Engineer: The target is the S1 motif domain of polyribonucleotide nucleotidyltransferase from Chlorobium phaeobacteroides.

Target sequence: GNTYLGKVRDIRDELGAFVEFLPKTDGLVHISEISKERVTKVSDHLKVGDRVKVKLVDIRKDPRTGKNRFALSIK

Starting binder: SKRLQRQLYSILEDLIWASRDENKDEGGKKQLEDIIKTLERIIKRGASKEDLATAKMALRNAKKFAREYERAIAAANN

Co-folded model of the target and the binder:
Amino acid sequence: GNTYLGKVRDIRDELGAFVEFLPKTDGLVHISEISKERVTKVSDHLKVGDRVKVKLVDIRKDPRTGKNRFALSIK
Amino acid sequence: SKRLQRQLYSILEDLIWASRDENKDEGGKKQLEDIIKTLERIIKRGASKEDLATAKMALRNAKKFAREYERAIAAANN
């Protein structure tokens, strides 16, 4: 997967963050993908509006909507 | 177990994506309710300490999102 400069759009503190990594296209950074060290609270590491380097690691179909889900990693 | 851990990871992905504003509708609410039922079964059945902690955290968040969806749906109907 390729690397992108993304912008943090939304945070789910115990779960992960949504990052816009292409125009109008968000991916999910799972909390386990934020740092090599254990992260328990996303907002300790990321803020809405932050620019972050992310790697696209997977693309899957949403089982309900059929839209693409993009899995991202900061690690 | 490895199978349960994969199931929990998949449930978490579904949960996080379902929590988006664009999914605050009857379909998204139903998806959250199904997730809650699945998590409750996992917790009742029992698992490793670590897997139970993950399931309980996911259940807490799923219930929180479901309450947000009820409010959003009610507001849209007014």
């Amino acid at each position: 997967g390729n690397t992108y400069l993304g912008k943090v759009r939304d945070i789910r503190d115990e779960l992960g963050a949504f990052v816009e990594f292409l125009p109008k296209t968000d991916g999910l950074v799972h909390i386990s993908e934020i740092s090599k060290e254990r992260v328990t609270k996303v907002s300790d590491h990321l803020k809405v509006g932050d620019r972050v380097k992310v790697k696209l690691v997977d693309i899957r179909k949403d089982p309900r909507t059929g839209k693409n889900r993009f899995a991202l990693s900061i690690k | 177990s490895k199978r349960l851990q994969r199931q929990l990871y998949s449930i978490l992905e579904d949960l996080i994506w379902a929590s988006r504003d664009e999914n605050k509708d009857e379909g998204g609410k139903k998806q959250l309710e199904d997730i809650i039922k699945t998590l409750e079964r996992i917790i009742k059945r029992g698992a490793s300490k670590e897997d139970l902690a993950t399931a309980k955290m996911a259940l807490r968040n799923a219930k929180k999102f479901a309450r947000e969806y009820e409010r959003a749906i009610a507001a849209a109907n007014n």

Analyst: The structures and binding outcomes here are all predictions, with no experimental measurements behind them.

Engineer: Binder R60 forms a salt bridge with target E14, while binder N61 hydrogen-bonds to that glutamate and rests against target L15. How would binding shift with R60V/N61D?

Analyst: It would likely weaken sharply, so the starting binder remains the current lead. Neither new residue keeps a steady contact. Aspartate may be repelled by target E14, though this design cannot separate the two substitutions.

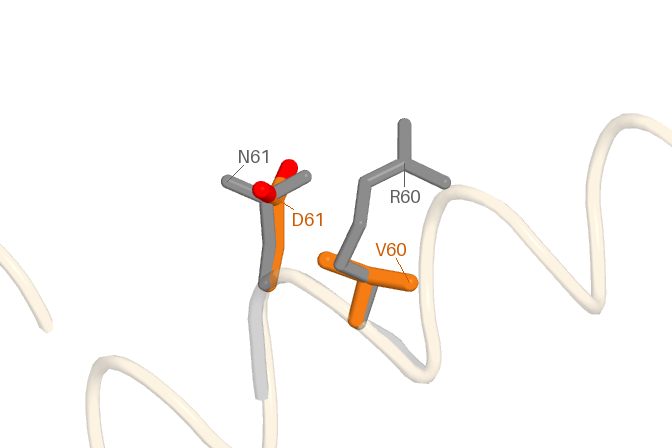
R60V/N61D, with the old binder overlaid on the new pose, old side chains gray and new ones orange; target residues, blue in other close-ups, are too distant to appear. These views use one predicted model apiece and draw its polar contacts as dashes; only those that persist from model to model count as bonds in the text.

Engineer: Binder E13 pairs with target R60. Assume E13Q is introduced. Is binding predicted to drop?

Analyst: No, it's predicted to stay level, and the lead stands. Glutamine only grazes target L28, H30 and R69, so the salt bridge seems dispensable.

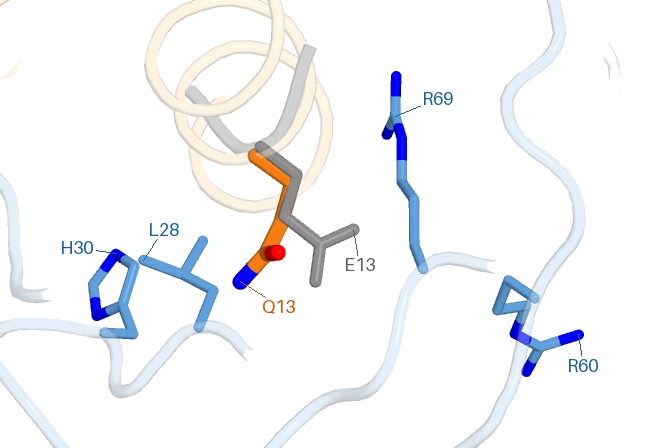
E13Q beside target L28, H30, R60 and R69.

Engineer: Back to binder N61, which touches target E14 and L15. Gain, loss or no change from N61K?

Analyst: No real change is predicted, so asparagine stays. Lysine lies against both residues, forms a salt bridge with target E14 and hydrogen-bonds to the backbone of target D13. Lost packing on target R12 elsewhere may offset that.

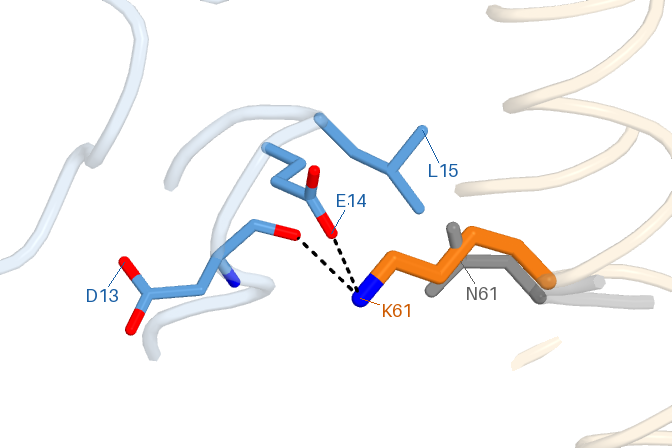
N61K with target D13, E14 and L15.

Engineer: Binder R20 lies against target F18 and pairs with D26, while binder F65 covers target R12 and L15. What would R20D/F65L do to binding?

Analyst: It would likely weaken, and the pair is dropped. Aspartate forms salt bridges with target R9 and R12 but sits near the negative D10, while leucine has no steady contact. Repulsion, lost aromatic packing or both could be responsible.

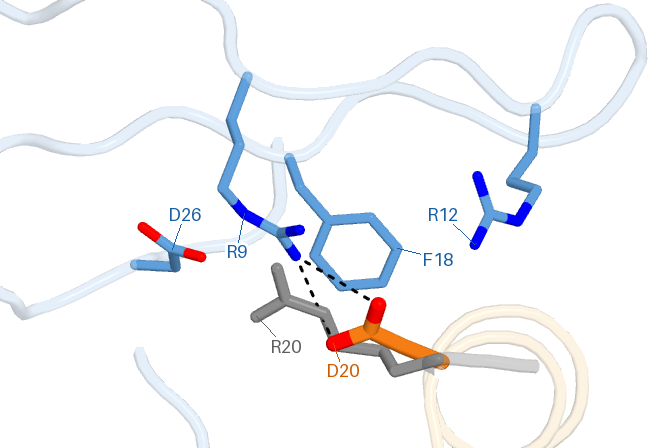
R20D among target R9, R12, F18 and D26.

Engineer: Binder D14 makes a salt bridge with target R69. Is binding expected to fall with D14E?

Analyst: No, it's expected to hold, leaving the lead unchanged. Glutamate keeps the bridge, suggesting either acid can reach, although binder N23 and Q31 lose their hydrogen bonds to target R64.

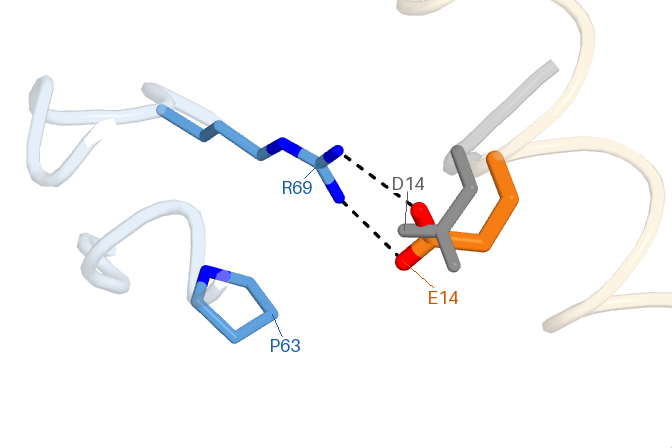
D14E near target P63 and R69.

Engineer: Binder I16 nestles against target L15, F18 and L28. Gain, loss or no change from I16W?

Analyst: A large predicted loss, so it isn't kept. Tryptophan reaches target D10 and R12 but leaves L28. The binder shifts, and its S19 loses its hydrogen bonds to target R12. The ring is probably too bulky for this hydrophobic patch.

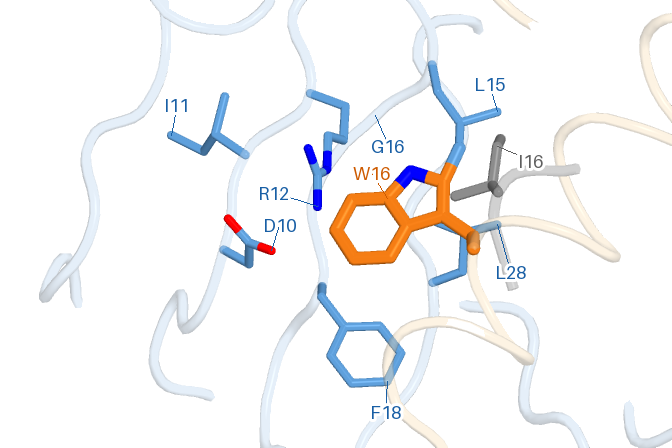
I16W amid target D10, R12, L15, F18 and L28.

Engineer: How would binding respond to R60N, replacing the binder arginine that pairs with target E14?

Analyst: It would probably not shift, and the lead stays. Asparagine makes no lasting contact, so this bridge appears to matter little. That casts suspicion on N61D in the earlier pair.

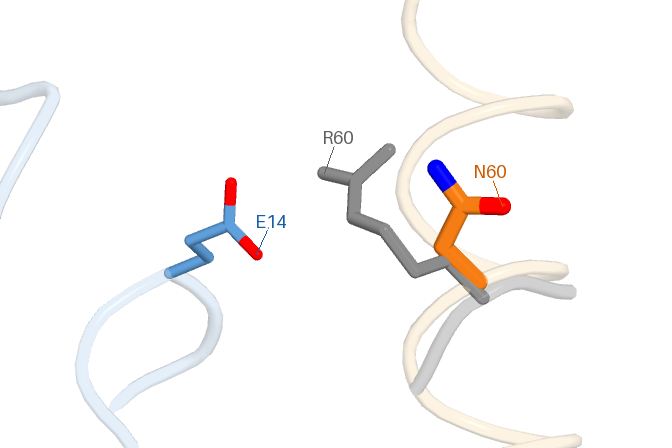
R60N with target E14.

Engineer: Assume I16L is introduced, where isoleucine meets target L15, F18 and L28. Is binding predicted to drop?

Analyst: No, it's predicted to rise, and this design becomes the current lead. Leucine keeps those partners and adds target R12 and G16. Salt bridges also appear from binder R20 to target D10 and from binder D21 to target R64. Branching farther from the backbone may improve the fit without adding bulk.

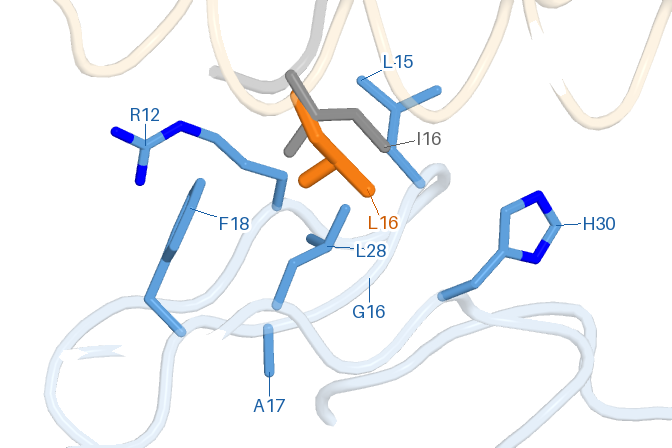
I16L against target R12, L15, G16, F18 and L28.

Engineer: Binder E13 now leans on target L28, and binder D14 still pairs with target R69. Gain, loss or no change from E13Q/D14P?

Analyst: A large loss is predicted, so neither carries forward. Glutamine still meets target L28, but proline scarcely reaches R69. E13Q alone is tolerated in the starting binder, making proline the likelier cause: it removes a salt bridge and may distort the first helix.

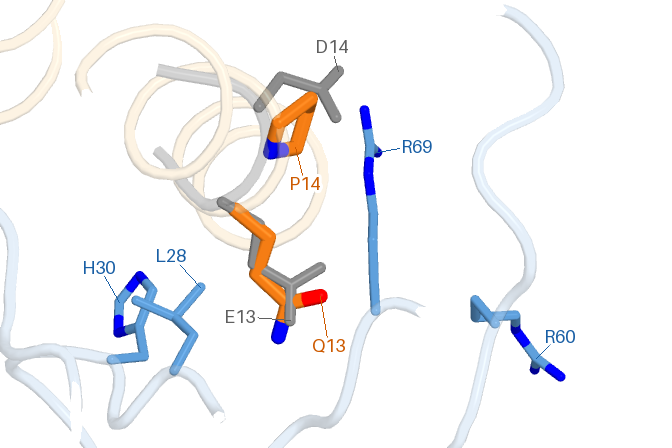
E13Q/D14P with target L28, H30, R60 and R69.

Engineer: Binder L16 touches target R12, L15, G16, F18 and L28, and binder R60 pairs with target E14. How would binding shift with L16V/R60V?

Analyst: It would probably stay much the same, so the lead holds. Binder V16 retains target L15, F18 and L28, while binder V60 has no stable partner. A smaller aliphatic residue seems acceptable at 16, so leucine's wider reach may not fully explain its advantage over isoleucine.

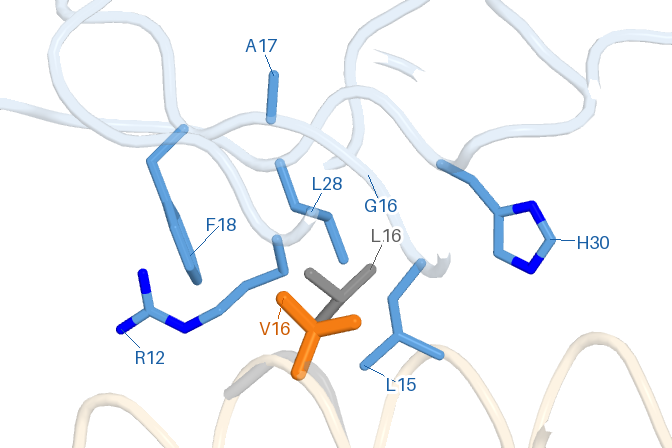
L16V facing target R12, L15, G16, F18 and L28.

Engineer: Binder R20 bridges to target D10 and D26 and lies on F18. Is R20Y predicted to reduce binding?

Analyst: No, binding is predicted to stay level, and arginine remains. Tyrosine packs against all three and hydrogen-bonds to target D26, which may compensate for the lost salt bridges.

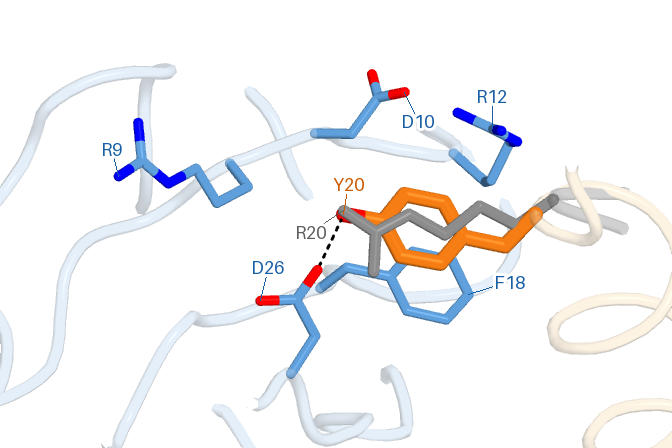
R20Y beside target R9, D10, R12, F18 and D26.

Engineer: Binder L16 occupies the patch around target L15, F18 and L28. Gain, loss or no change from L16F?

Analyst: A large computed loss, so leucine stays. Phenylalanine still touches the patch, but binder R20 loses its bridge to target D26, and binder M57 loses target L15. As with tryptophan, the ring probably crowds the site.

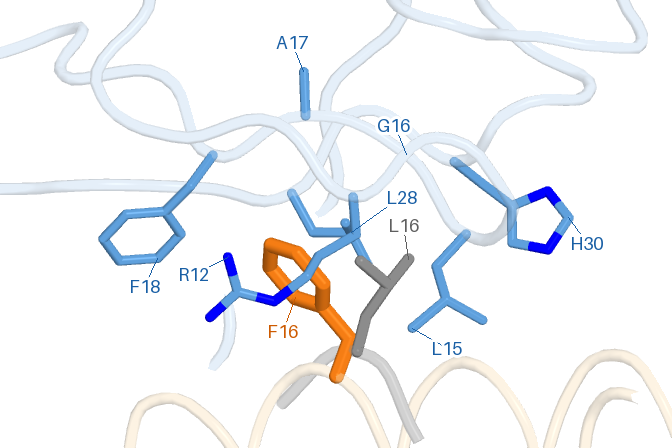
L16F among target R12, L15, A17, F18 and L28.

Engineer: Binder A18 has no steady target contact, while binder M57, on the third helix, touches target E14 and L15. How would A18L/M57K affect binding?

Analyst: It would probably strengthen, and both substitutions join the current lead. Leucine just brushes target R64, and lysine packs only against target E14. These contacts don't explain the gain, and neither substitution can be credited alone.

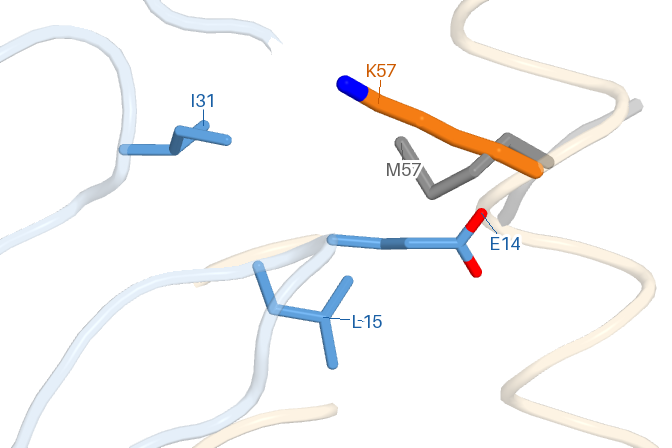
M57K near target E14, L15 and I31.

Engineer: Binder L12, on the first helix, sits against target L15 and H30. With L12T, is binding predicted to drop?

Analyst: No, it's predicted to rise, making this the current lead. The smaller, more polar threonine keeps both partners. Elsewhere, binder R20 gains packing on target D10 and binder K57 loses target E14, but the contacts offer no clear reason for the improvement.

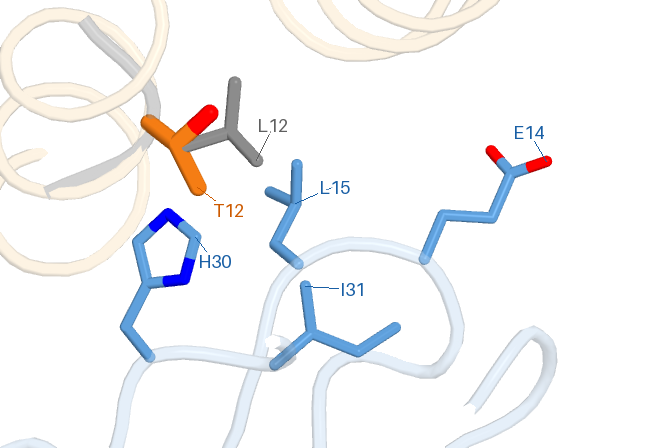
L12T with target E14, L15, H30 and I31.

Engineer: Binder W17 spreads across target F18, G27, L28 and R69. Gain, loss or no change from W17Q?

Analyst: No appreciable change is predicted, and tryptophan stays. Glutamine keeps only target R69. New packing by binder L15 on target L15, and binder K57 on target E14, may help make up for the ring.

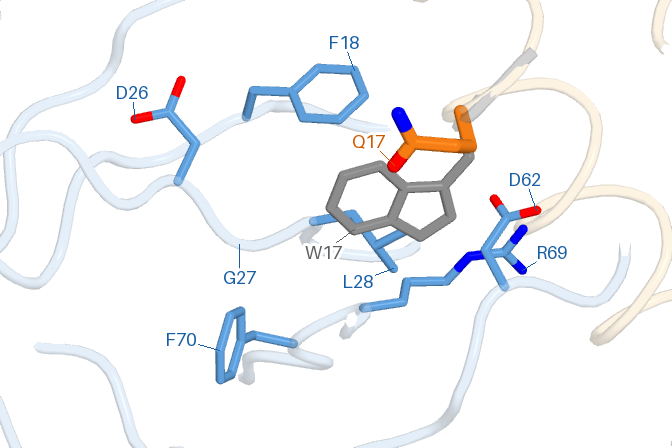
W17Q beside target F18, G27, L28 and R69.

Engineer: Binder R20 now rests on target D10 and F18, pairs with D10 and D26, and lies near the target's positive R12. How would binding shift with R20Y in this lead?

Analyst: It would probably not move, so the lead is unchanged. Tyrosine again packs against target D10, F18 and D26, hydrogen-bonding to D26. Those contacts and reduced repulsion may balance the missing bridges.

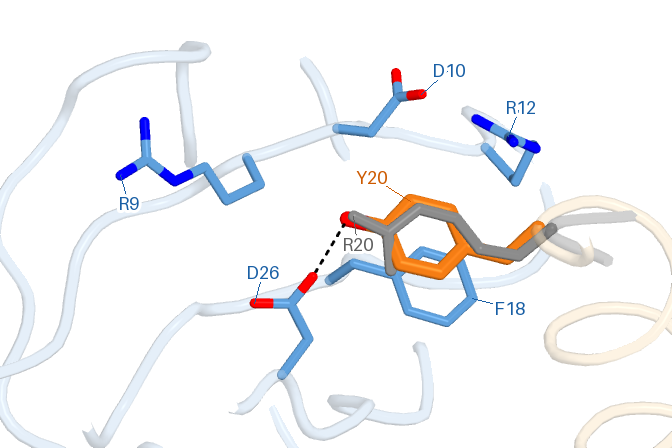
R20Y among target R9, D10, R12, F18 and D26.

Engineer: Assume R20W instead replaces that arginine over target D10, F18 and D26. Is binding expected to fall?

Analyst: No, it's expected to stay level, and arginine is retained. Tryptophan lies across target R9, D10, F18 and D26, so broad packing can apparently stand in for charge pairing here.

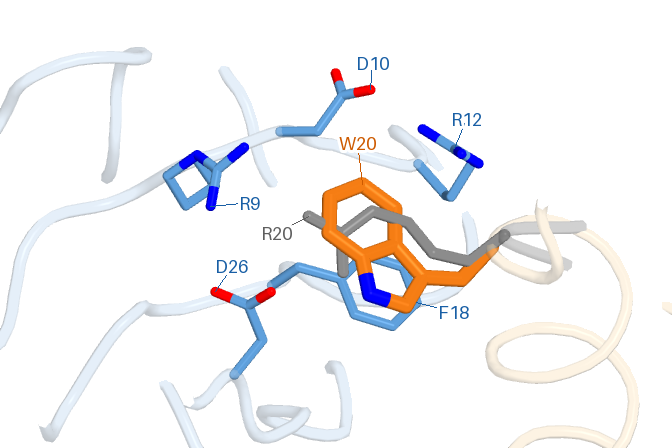
R20W with target R9, D10, R12, F18 and D26.

Engineer: Which design is best overall?

Analyst: The one carrying L12T/I16L/A18L/M57K, predicted to bind far better than the starting binder.

Its sequence: SKRLQRQLYSITEDLLWLSRDENKDEGGKKQLEDIIKTLERIIKRGASKEDLATAKKALRNAKKFAREYERAIAAANN

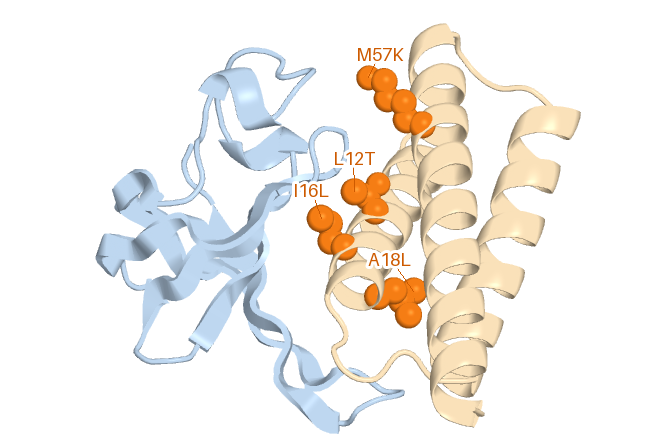
The final complex, with the target pale blue, the binder pale orange and side chains that differ from the start as orange spheres.

Engineer: What does this target want from a binder?

Analyst: The predictions favor a helix laid across target L15, F18 and L28, with a modest aliphatic residue such as leucine at binder position 16. They also prefer threonine to leucine at 12, and favor A18L/M57K as a pair.

Around that center, binder S19 hydrogen-bonds to target R12, and either acid at binder 14 pairs with target R69. Binder position 20 accepts arginine, tyrosine or tryptophan, all long enough to span target D10, F18 and D26. From the third helix, binder N61 and F65 cover target L15, with lysine also tolerated at 61. The binder's W17 ring and its E13 and R60 salt bridges each appear replaceable.

The predictions argue against aromatic bulk at binder 16. Proline at 14, aspartate at 61, and aspartate at 20 with leucine at 65 also look unfavorable, though that evidence comes only from paired substitutions.